# Reading a minibinder's interface with a LIM domain protein

The target is a LIM zinc-binding domain-containing protein, and the sequence used here may be just one domain of it.

Target sequence: MGLFSRKPSFCTICDKELTHKHKPKREWNIKGPLCGECHFEKQKEYYEGKVRQPCVECGKTQKITDLWEPRWQWDMEGLLCKPCFDKKEESHGKKKNFCSLCGGKMGLIRYNPKGKWKIDGQLCRKCWDEKKAELG

Starting minibinder, 83 residues: MSKYLEILQKAGVELEEKDGRVSFHDADTSKKAEYADRLLEYVTSPDEANAIVDDVENNYGYTAGDMIFLKALITLLIERIEQ

A model of the two together, with the target as the first chain:
């Protein structure tokens, strides 16, 4: 019977009645509480909107938080859009798993060519042995 | 999925692992403190906490946003461990 004595609070953005109040960051310039969903979206927006950079391969500019980190093996500076990251990832998998000379699939045991051979990537046992016999 | 990603899931961090990639885009960032408290059940030293970050950096593809979230969470966890 007339049990309620507390006024409801509402999300400053979506007007949803609040059961839990989330305090916006000072930098957001929002006066009043947020629901969990709006707080999360503002946090995401604030962070993503601070810095934009071009993909180092194709030049497409995106928010830094949506750009992909190159794997350390790729020896790249900067960030990649998803399509360019995916292309590098596919190429990396091919180099990692396949002999650079014969294209044969390799297991866990792989052979590094000698520096003087000027071969990029790794070799299967057979191709390594053949190059050794050919070039020393 | 690595044991380190499983630890995050047990603490309630929503994540997707697929095709050698990890994403935290569904994780509720307002719950970082809750996640850190839950992670204390599984992680007892700063070295173990940092190993989670290392695992992602070394073994998965990720966006800058994914790593920023993860590093923020692990920072809170380490503070809780050292408290």
């Amino acid at each position: 019977m007339g049990l309620f004595s507390r006024k409801p609070s509402f999300c400053t953005i979506c007007d949803k009645e609040l059961t839990h109040k989330h305090k916006p960051k000072r930098e957001w310039n929002i006066k009043g509480p947020l629901c969990g969903e709006c707080h999360f979206e503002k946090q995401k927006e604030y962070y993503e909107g601070k810095v934009r950079q071009p993909c180092v391969e194709c030049g497409k500019t995106q928010k830094i938080t949506d750009l992909w980190e190159p794997r350390w093996q790729w020896d790249m500076e900067g960030l990649l859009c998803k399509p360019c990251f995916d292309k590098k990832e596919e190429s990396h998998g091919k180099k990692k798993n396949f002999c650079s000379l014969c294209g044969g699939k390799m297991g866990l045991i792989r052979y590094n060519p000698k520096g003087k051979w000027k071969i990029d990537g790794q070799l299967c046992r057979k191709c390594w042995d053949e190059k050794k016999a050919e070039l020393g | 999925m690595s044991k380190y990603l499983e630890i995050l899931q047990k603490a309630g961090v929503e994540l997707e692992e697929k095709d050698g990639r990890v994403s935290f885009h569904d994780a509720d960032t307002s719950k970082k403190a809750e996640y850190a408290d839950r992670l204390l059940e599984y992680v007892t030293s700063p070295d173990e906490a940092n190993a989670i970050v290392d695992d992602v950096e070394n073994n998965y593809g990720y966006t800058a946003g994914d790593m920023i979230f993860l590093k923020a969470l692990i920072t809170l966890l380490i503070e809780r461990i050292e408290q």

The target's site combines helical residues, including E37, F40, Y47, T65 and D86, with loop residues such as H20, H22, L67, W68 and E69. All structures and outcomes here are computed rather than measured, so read every effect on binding as a prediction.

Each design is made from the best one so far, called the reference, and compared with it. Replacements carry forward only when a design becomes the new reference.

## G61W

The binder's loop residue G61, which grazes target W68, R71 and F85, becomes tryptophan. Against the target, this form is predicted to perform far worse than the reference. It has no reliable bound position, perhaps because the loop needs glycine's small size or backbone freedom.

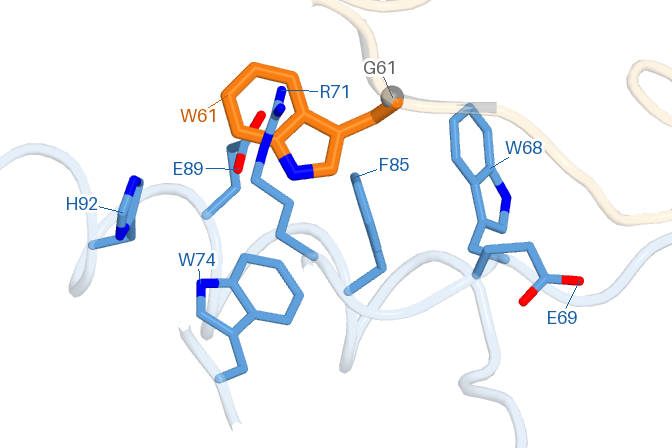
G61W laid onto the reference pose, with the old residue gray, the new one orange and target residues, including W68, R71 and F85, blue. Here and below, any dashes link polar atoms that lie close in one sampled model; the description keeps to bonds found in a majority of the models.

## A27Y and T63F

Two binder loop residues turn aromatic. A27 has no lasting contact, while T63 hydrogen-bonds to the backbone of target T65 and rests against target D66, L67 and W68. We'd expect binding to be much weaker than the reference's. No convincing complex forms. Phenylalanine lacks threonine's hydroxyl, a plausible cause, though the replacements aren't tested separately.

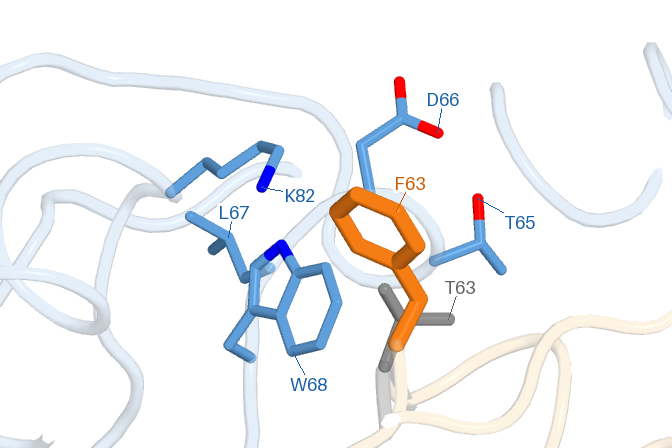
T63F laid onto the reference pose, beside target T65, D66, L67 and W68.

## I68K

In the binder's helix 4, lysine replaces I68, which leans on target Y47. The model expects binding to fall. The binder shifts, and the lysine forms a salt bridge with target E48. That charge pair apparently cannot make up for nonpolar contact with the tyrosine.

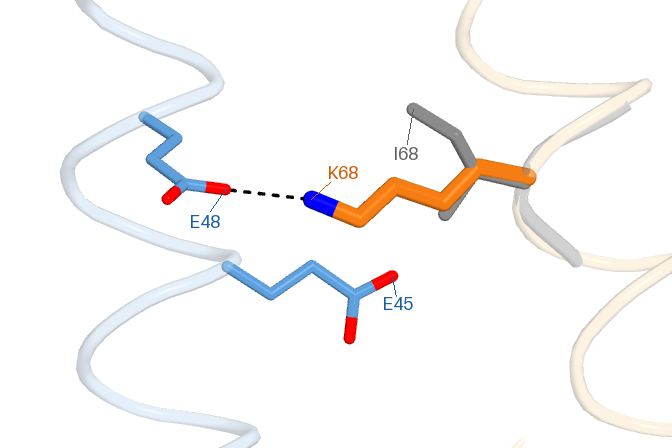
I68K near target E45 and E48, with the reference laid onto the new pose.

## R21D and D28N

Binder R21, on strand 2, lies against target W68 and pairs with target D86, close to the target's positive K82. Binder D28, in a loop, has no stable contact. In terms of predicted binding, this design is a step backward.

The new aspartate keeps the W68 contact and pairs with K82, but sits near the negative D86. The asparagine only brushes target K44. Positive charge may suit position 21 better, although D28N could contribute.

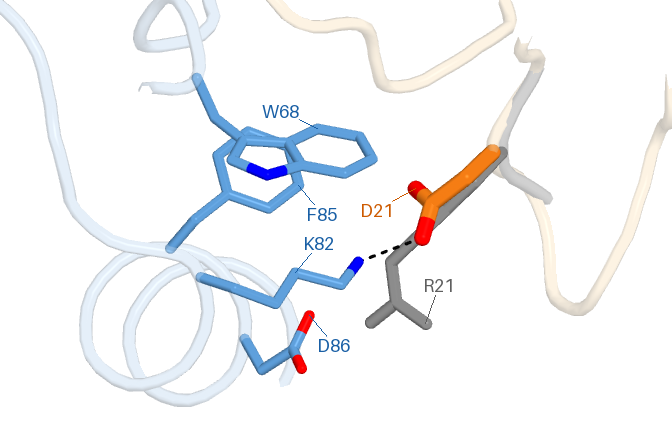
R21D among target W68, K82, F85 and D86, with the reference laid onto the new pose.

## G61P and Y62I

Proline replaces the binder's lightly contacting G61, and isoleucine replaces its loop neighbor Y62, which rests on target E69 and shares a backbone hydrogen bond with it. This binder is expected to bind far less avidly than the reference. Its placement is uncertain. Proline may restrict the loop's shape, but losing the aromatic ring could also matter.

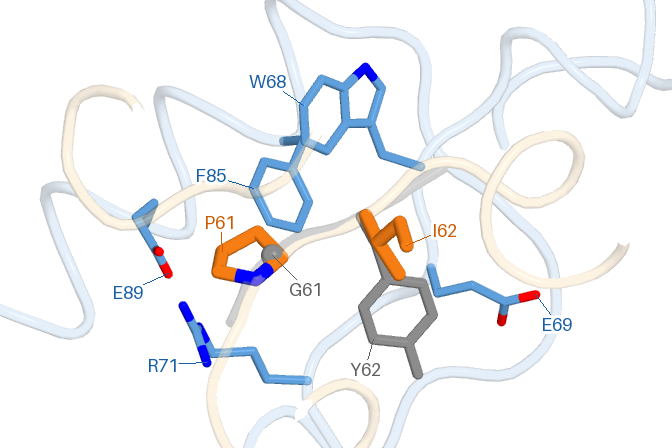
G61P and Y62I laid onto the reference pose, near target W68, E69 and R71.

## G65L

Binder G65, in helix 4, makes a backbone hydrogen bond with target T65. Grafting G65L onto the reference greatly loosens its predicted grip. The model cannot place the binder reliably, probably because such closely approaching backbones leave little room for a side chain.

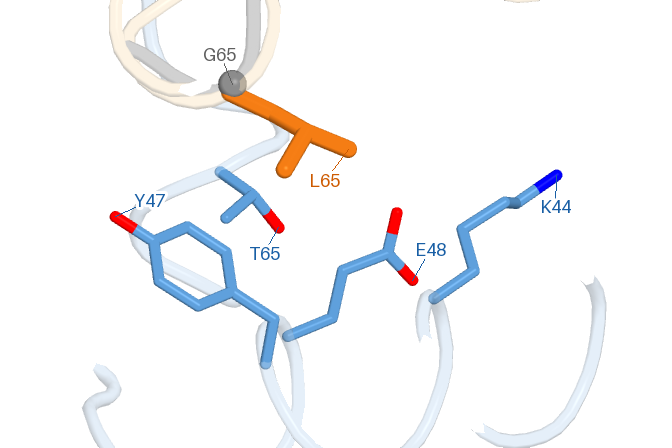
G65L laid onto the reference pose, near target K44, Y47, E48 and T65.

## Y60H and A64V

The binder's loop residue Y60 skims target R71, and its A64, in helix 4, shares a backbone hydrogen bond with target L67. With histidine and valine there, the design is predicted to perform better against the target. It becomes the reference.

The histidine remains peripheral. The valine keeps the backbone bond and nestles among target Y47, I64, T65, E69 and L79. Filling this largely nonpolar pocket is a likely explanation, though the replacements arrive together.

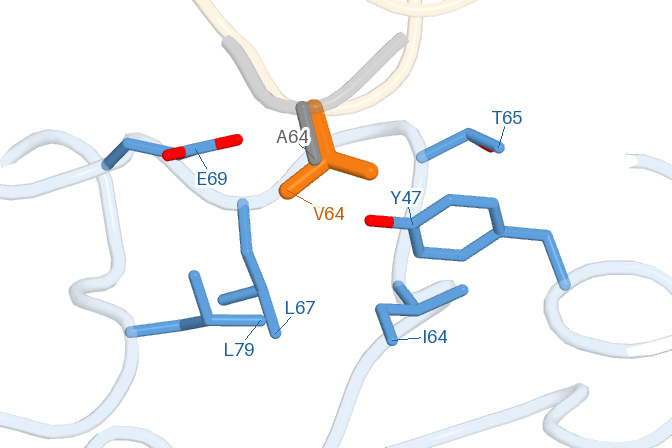
A64V among target Y47, I64, L67 and L79, with the previous reference laid onto the new pose.

## H60Y and Y62F

Binder position 60, near target R71, returns to tyrosine, while Y62, against target E69, loses its hydroxyl. We'd expect binding on par with the reference's.

Phenylalanine preserves the E69 contacts. Elsewhere, binder K32 gains a salt bridge with target E41, and binder F69 meets target F40. The hydroxyl seems dispensable, and the tolerated reversal points toward valine as the source of the preceding gain.

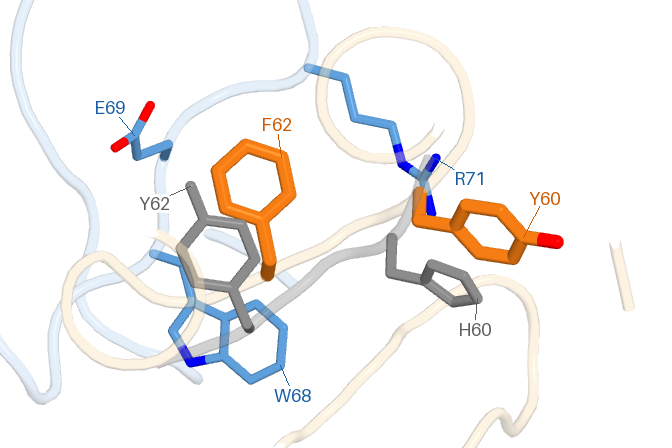
Y62F and H60Y beside target W68, E69 and R71.

## N50Q and E82Q

Glutamine replaces binder N50 in helix 3 and E82 in helix 4, both in faint contact with target H20. The model expects binding to hold. Neither glutamine keeps a steady contact, suggesting those touches contribute little.

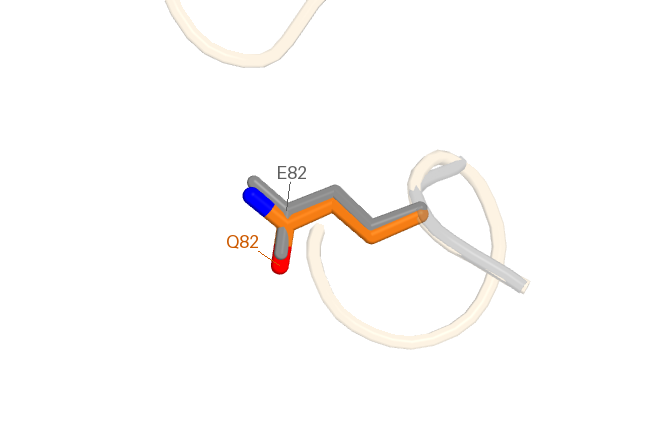
E82Q, with the reference laid onto the new pose and no target residue close enough to draw.

## E82G

Here binder E82, at the fringe of target H20, loses its side chain entirely. For predicted binding, this is neither a gain nor a loss. Glycine makes no regular contact, so the glutamate again appears unnecessary.

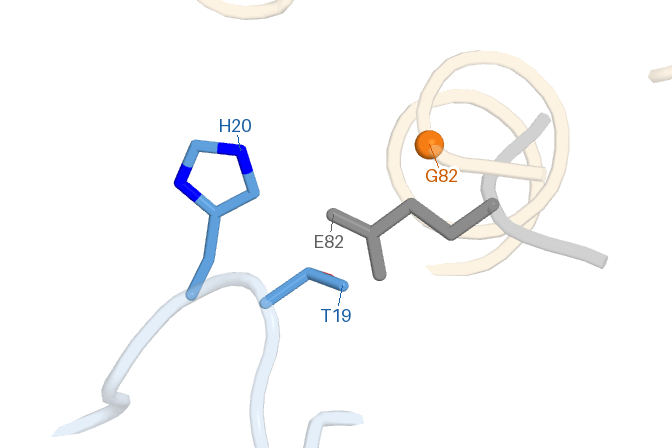
E82G near target T19 and H20.

## A33G and E57K

Binder A33, in helix 2, has no consistent partner, and E57, in helix 3, just reaches target W72. With glycine and lysine there, the model says the binder should bind more avidly. This design becomes the reference.

The glycine grazes target E37 and the lysine grazes W72, which hardly explains the gain. Elsewhere, binder K32 pairs with target E41, binder L76 meets target G36, and binder E79 settles against target H20. The benefit may be indirect, and neither replacement can take sole credit.

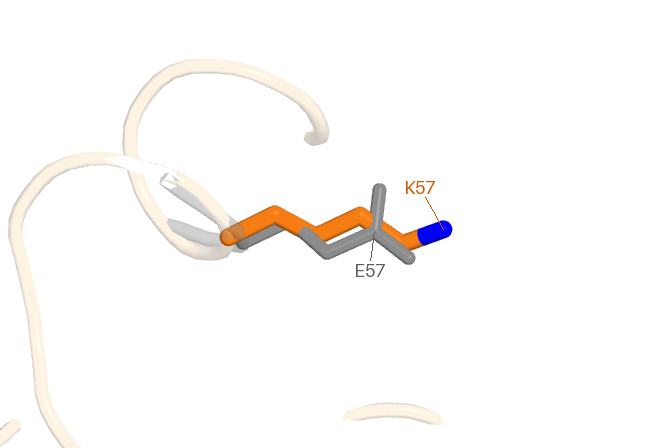
E57K, with the previous reference laid onto the new pose and no target residue close enough to draw.

## E79V and E82D

In helix 4, binder E79 rests on target H20 and hydrogen-bonds to target H22, while binder E82 only brushes H20. Grafting valine and aspartate onto these positions loosens the predicted grip.

Neither new residue holds a contact. Binder K32, I68 and L76 also lose target E41, F40 and G36, respectively. Since position 82 tolerates other replacements, the missing E79 interactions are the likelier cause.

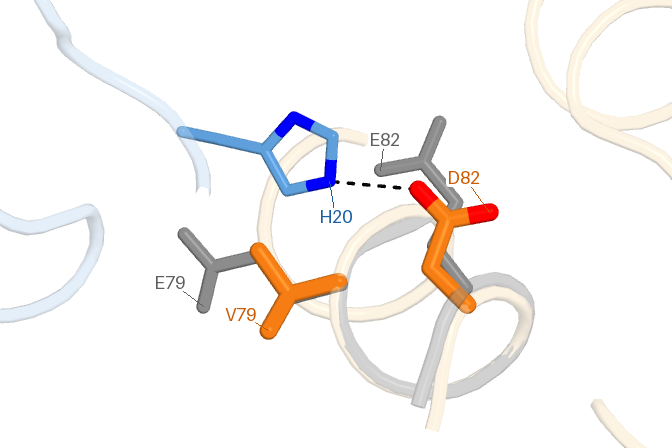
E79V and E82D near target H20, with the reference laid onto the new pose.

## G65T and I68F

Two helix 4 residues grow: binder G65, backbone-bonded to target T65, and binder I68, which now touches target F40 and Y47. Against the target, this form is predicted to perform far worse.

The new threonine contacts target T65 and hydrogen-bonds to its backbone, while the phenylalanine retains only Y47. Binder T63 loses target D66, and binder R80 loses its salt bridge with target E37. Added bulk at either position may disturb a close fit.

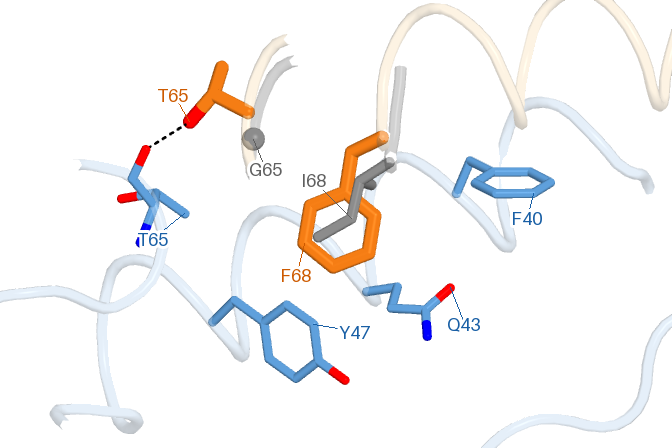
G65T and I68F beside target F40, Q43, Y47 and T65.

## A72G

Glycine replaces binder A72, a helix 4 residue lying against target F40. For this variant, we'd expect binding to match the reference's. The contact becomes marginal, so alanine's methyl group seems to add little.

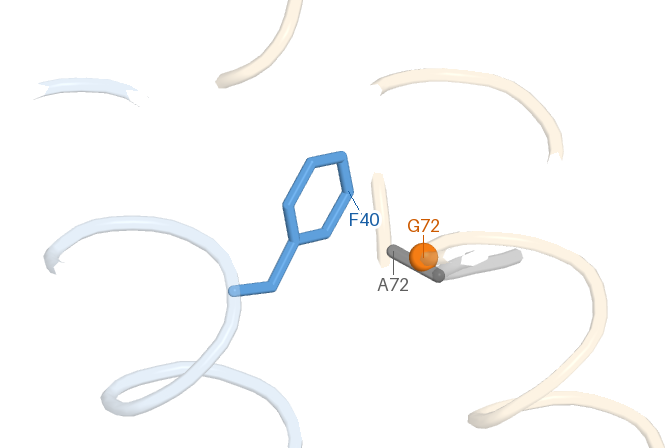
A72G next to target F40.

## D19E and E79K

The binder's loop residue D19, loosely touching target R71 and E89, lengthens, while its E79, beside target H20 and H22, reverses charge. The model expects binding to drop.

Position 19 keeps its faint contacts, but the lysine pairs with target E37 and the binder shifts. Binder K32 trades target E41 for E45, approaching the target's like-charged K42, and binder G33 gains a backbone bond with target I13. Binder K32 and I68 both lose target F40. The new pairings may draw the binder away from a better fit.

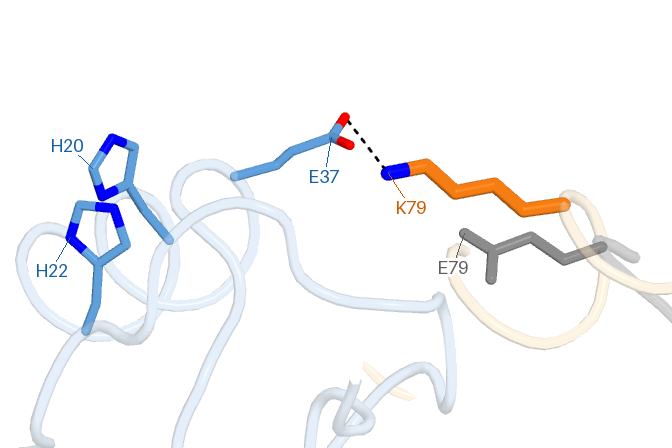
E79K with target H20, H22 and E37.

## Y62V and E79L

Valine replaces binder Y62, which lies against and hydrogen-bonds to target E69, and leucine replaces binder E79 at the target's histidines. In predicted binding, this is a large step backward.

The valine keeps only the backbone bond, and the leucine contacts target E37. In the shifted pose, binder K32 leaves target F40 and E41 for E45, binder I68 meets target E48, and binder T63 loses target D66. Losing either the ring or the carboxylate could be responsible.

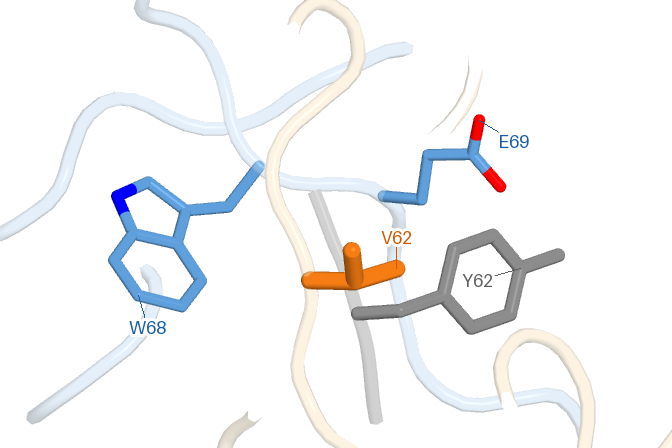
Y62V beside target W68 and E69.

## E79S

Binder E79 alone now changes, putting a short serine where glutamate reaches target H20 and H22. This binder is expected to bind less avidly than the reference.

Serine finds no steady partner and the pose moves, separating binder K32 and I68 from target F40 and breaking the salt bridge to target E41. Glutamate's reach and hydrogen bonding probably help position the binder, consistent with the valine, lysine and leucine designs.

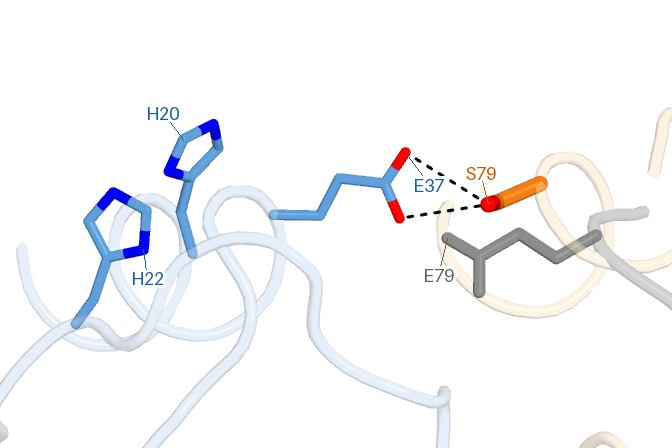
E79S with target H20, H22 and E37.

## N58M

Binder N58, in helix 3, hydrogen-bonds through its backbone to target W72. Grafting N58M onto the reference leaves its predicted grip about unchanged. Methionine keeps that bond and lies against the tryptophan, while binder T29 meets target F40. These extra contacts bring no evident benefit.

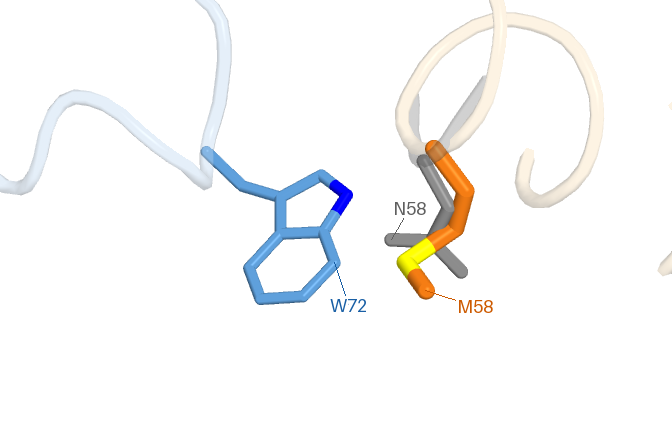
N58M next to target W72.

## K32I

In helix 2, isoleucine replaces binder K32, which rests on target F40 and forms a salt bridge with target E41. Against the target, the K32I form is predicted to perform better, and it becomes the reference.

The salt bridge disappears, but isoleucine keeps the F40 contact and binder T29 joins it. A branched hydrocarbon may cover that ring better than flexible lysine, and exposed salt bridges often contribute little because water competes for both charges.

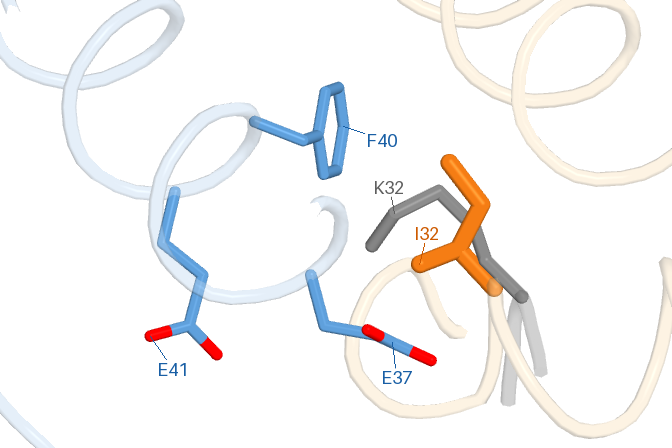
K32I near target E37, F40 and E41.

## The resulting design

The best design overall carries K32I, A33G, E57K, Y60H and A64V. It is predicted to bind far better than the start, with a confidently modeled interface.

Final sequence: MSKYLEILQKAGVELEEKDGRVSFHDADTSKIGEYADRLLEYVTSPDEANAIVDDVKNNHGYTVGDMIFLKALITLLIERIEQ

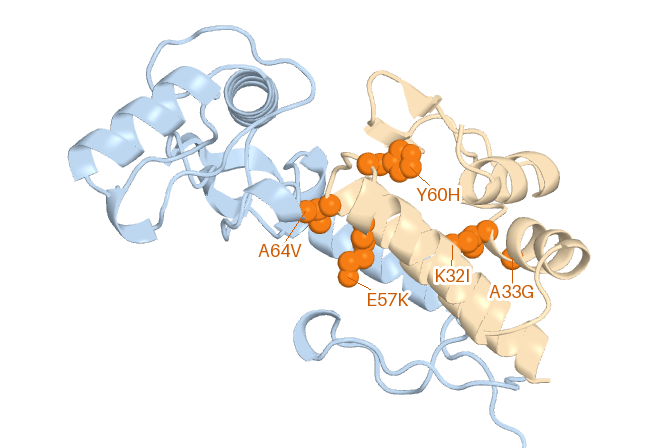
The final complex, with the target pale blue, the binder pale orange and side chains that differ from the start as orange spheres.

## What this target wants

The predictions favor a close fit between binder positions 62 to 65 and target T65, L67 and E69, held by hydrogen bonds to the target's backbone. They support glycine at binder positions 61 and 65, where bulk is costly, and valine at 64. Paired replacements also suggest keeping an aromatic ring at 62 and threonine at 63.

Around target F40 and Y47, the predictions prefer nonpolar side chains, with isoleucine outranking lysine at binder positions 32 and 68. Charge has its place too: glutamate at binder position 79 reaches target H20 and H22, and, on less direct evidence, arginine at 21 suits target D86 and E89. Binder positions 58, 72 and 82 appear more forgiving. The changes to avoid are those that crowd the backbone contacts, remove the binder's E79 or trade nonpolar packing for a salt bridge.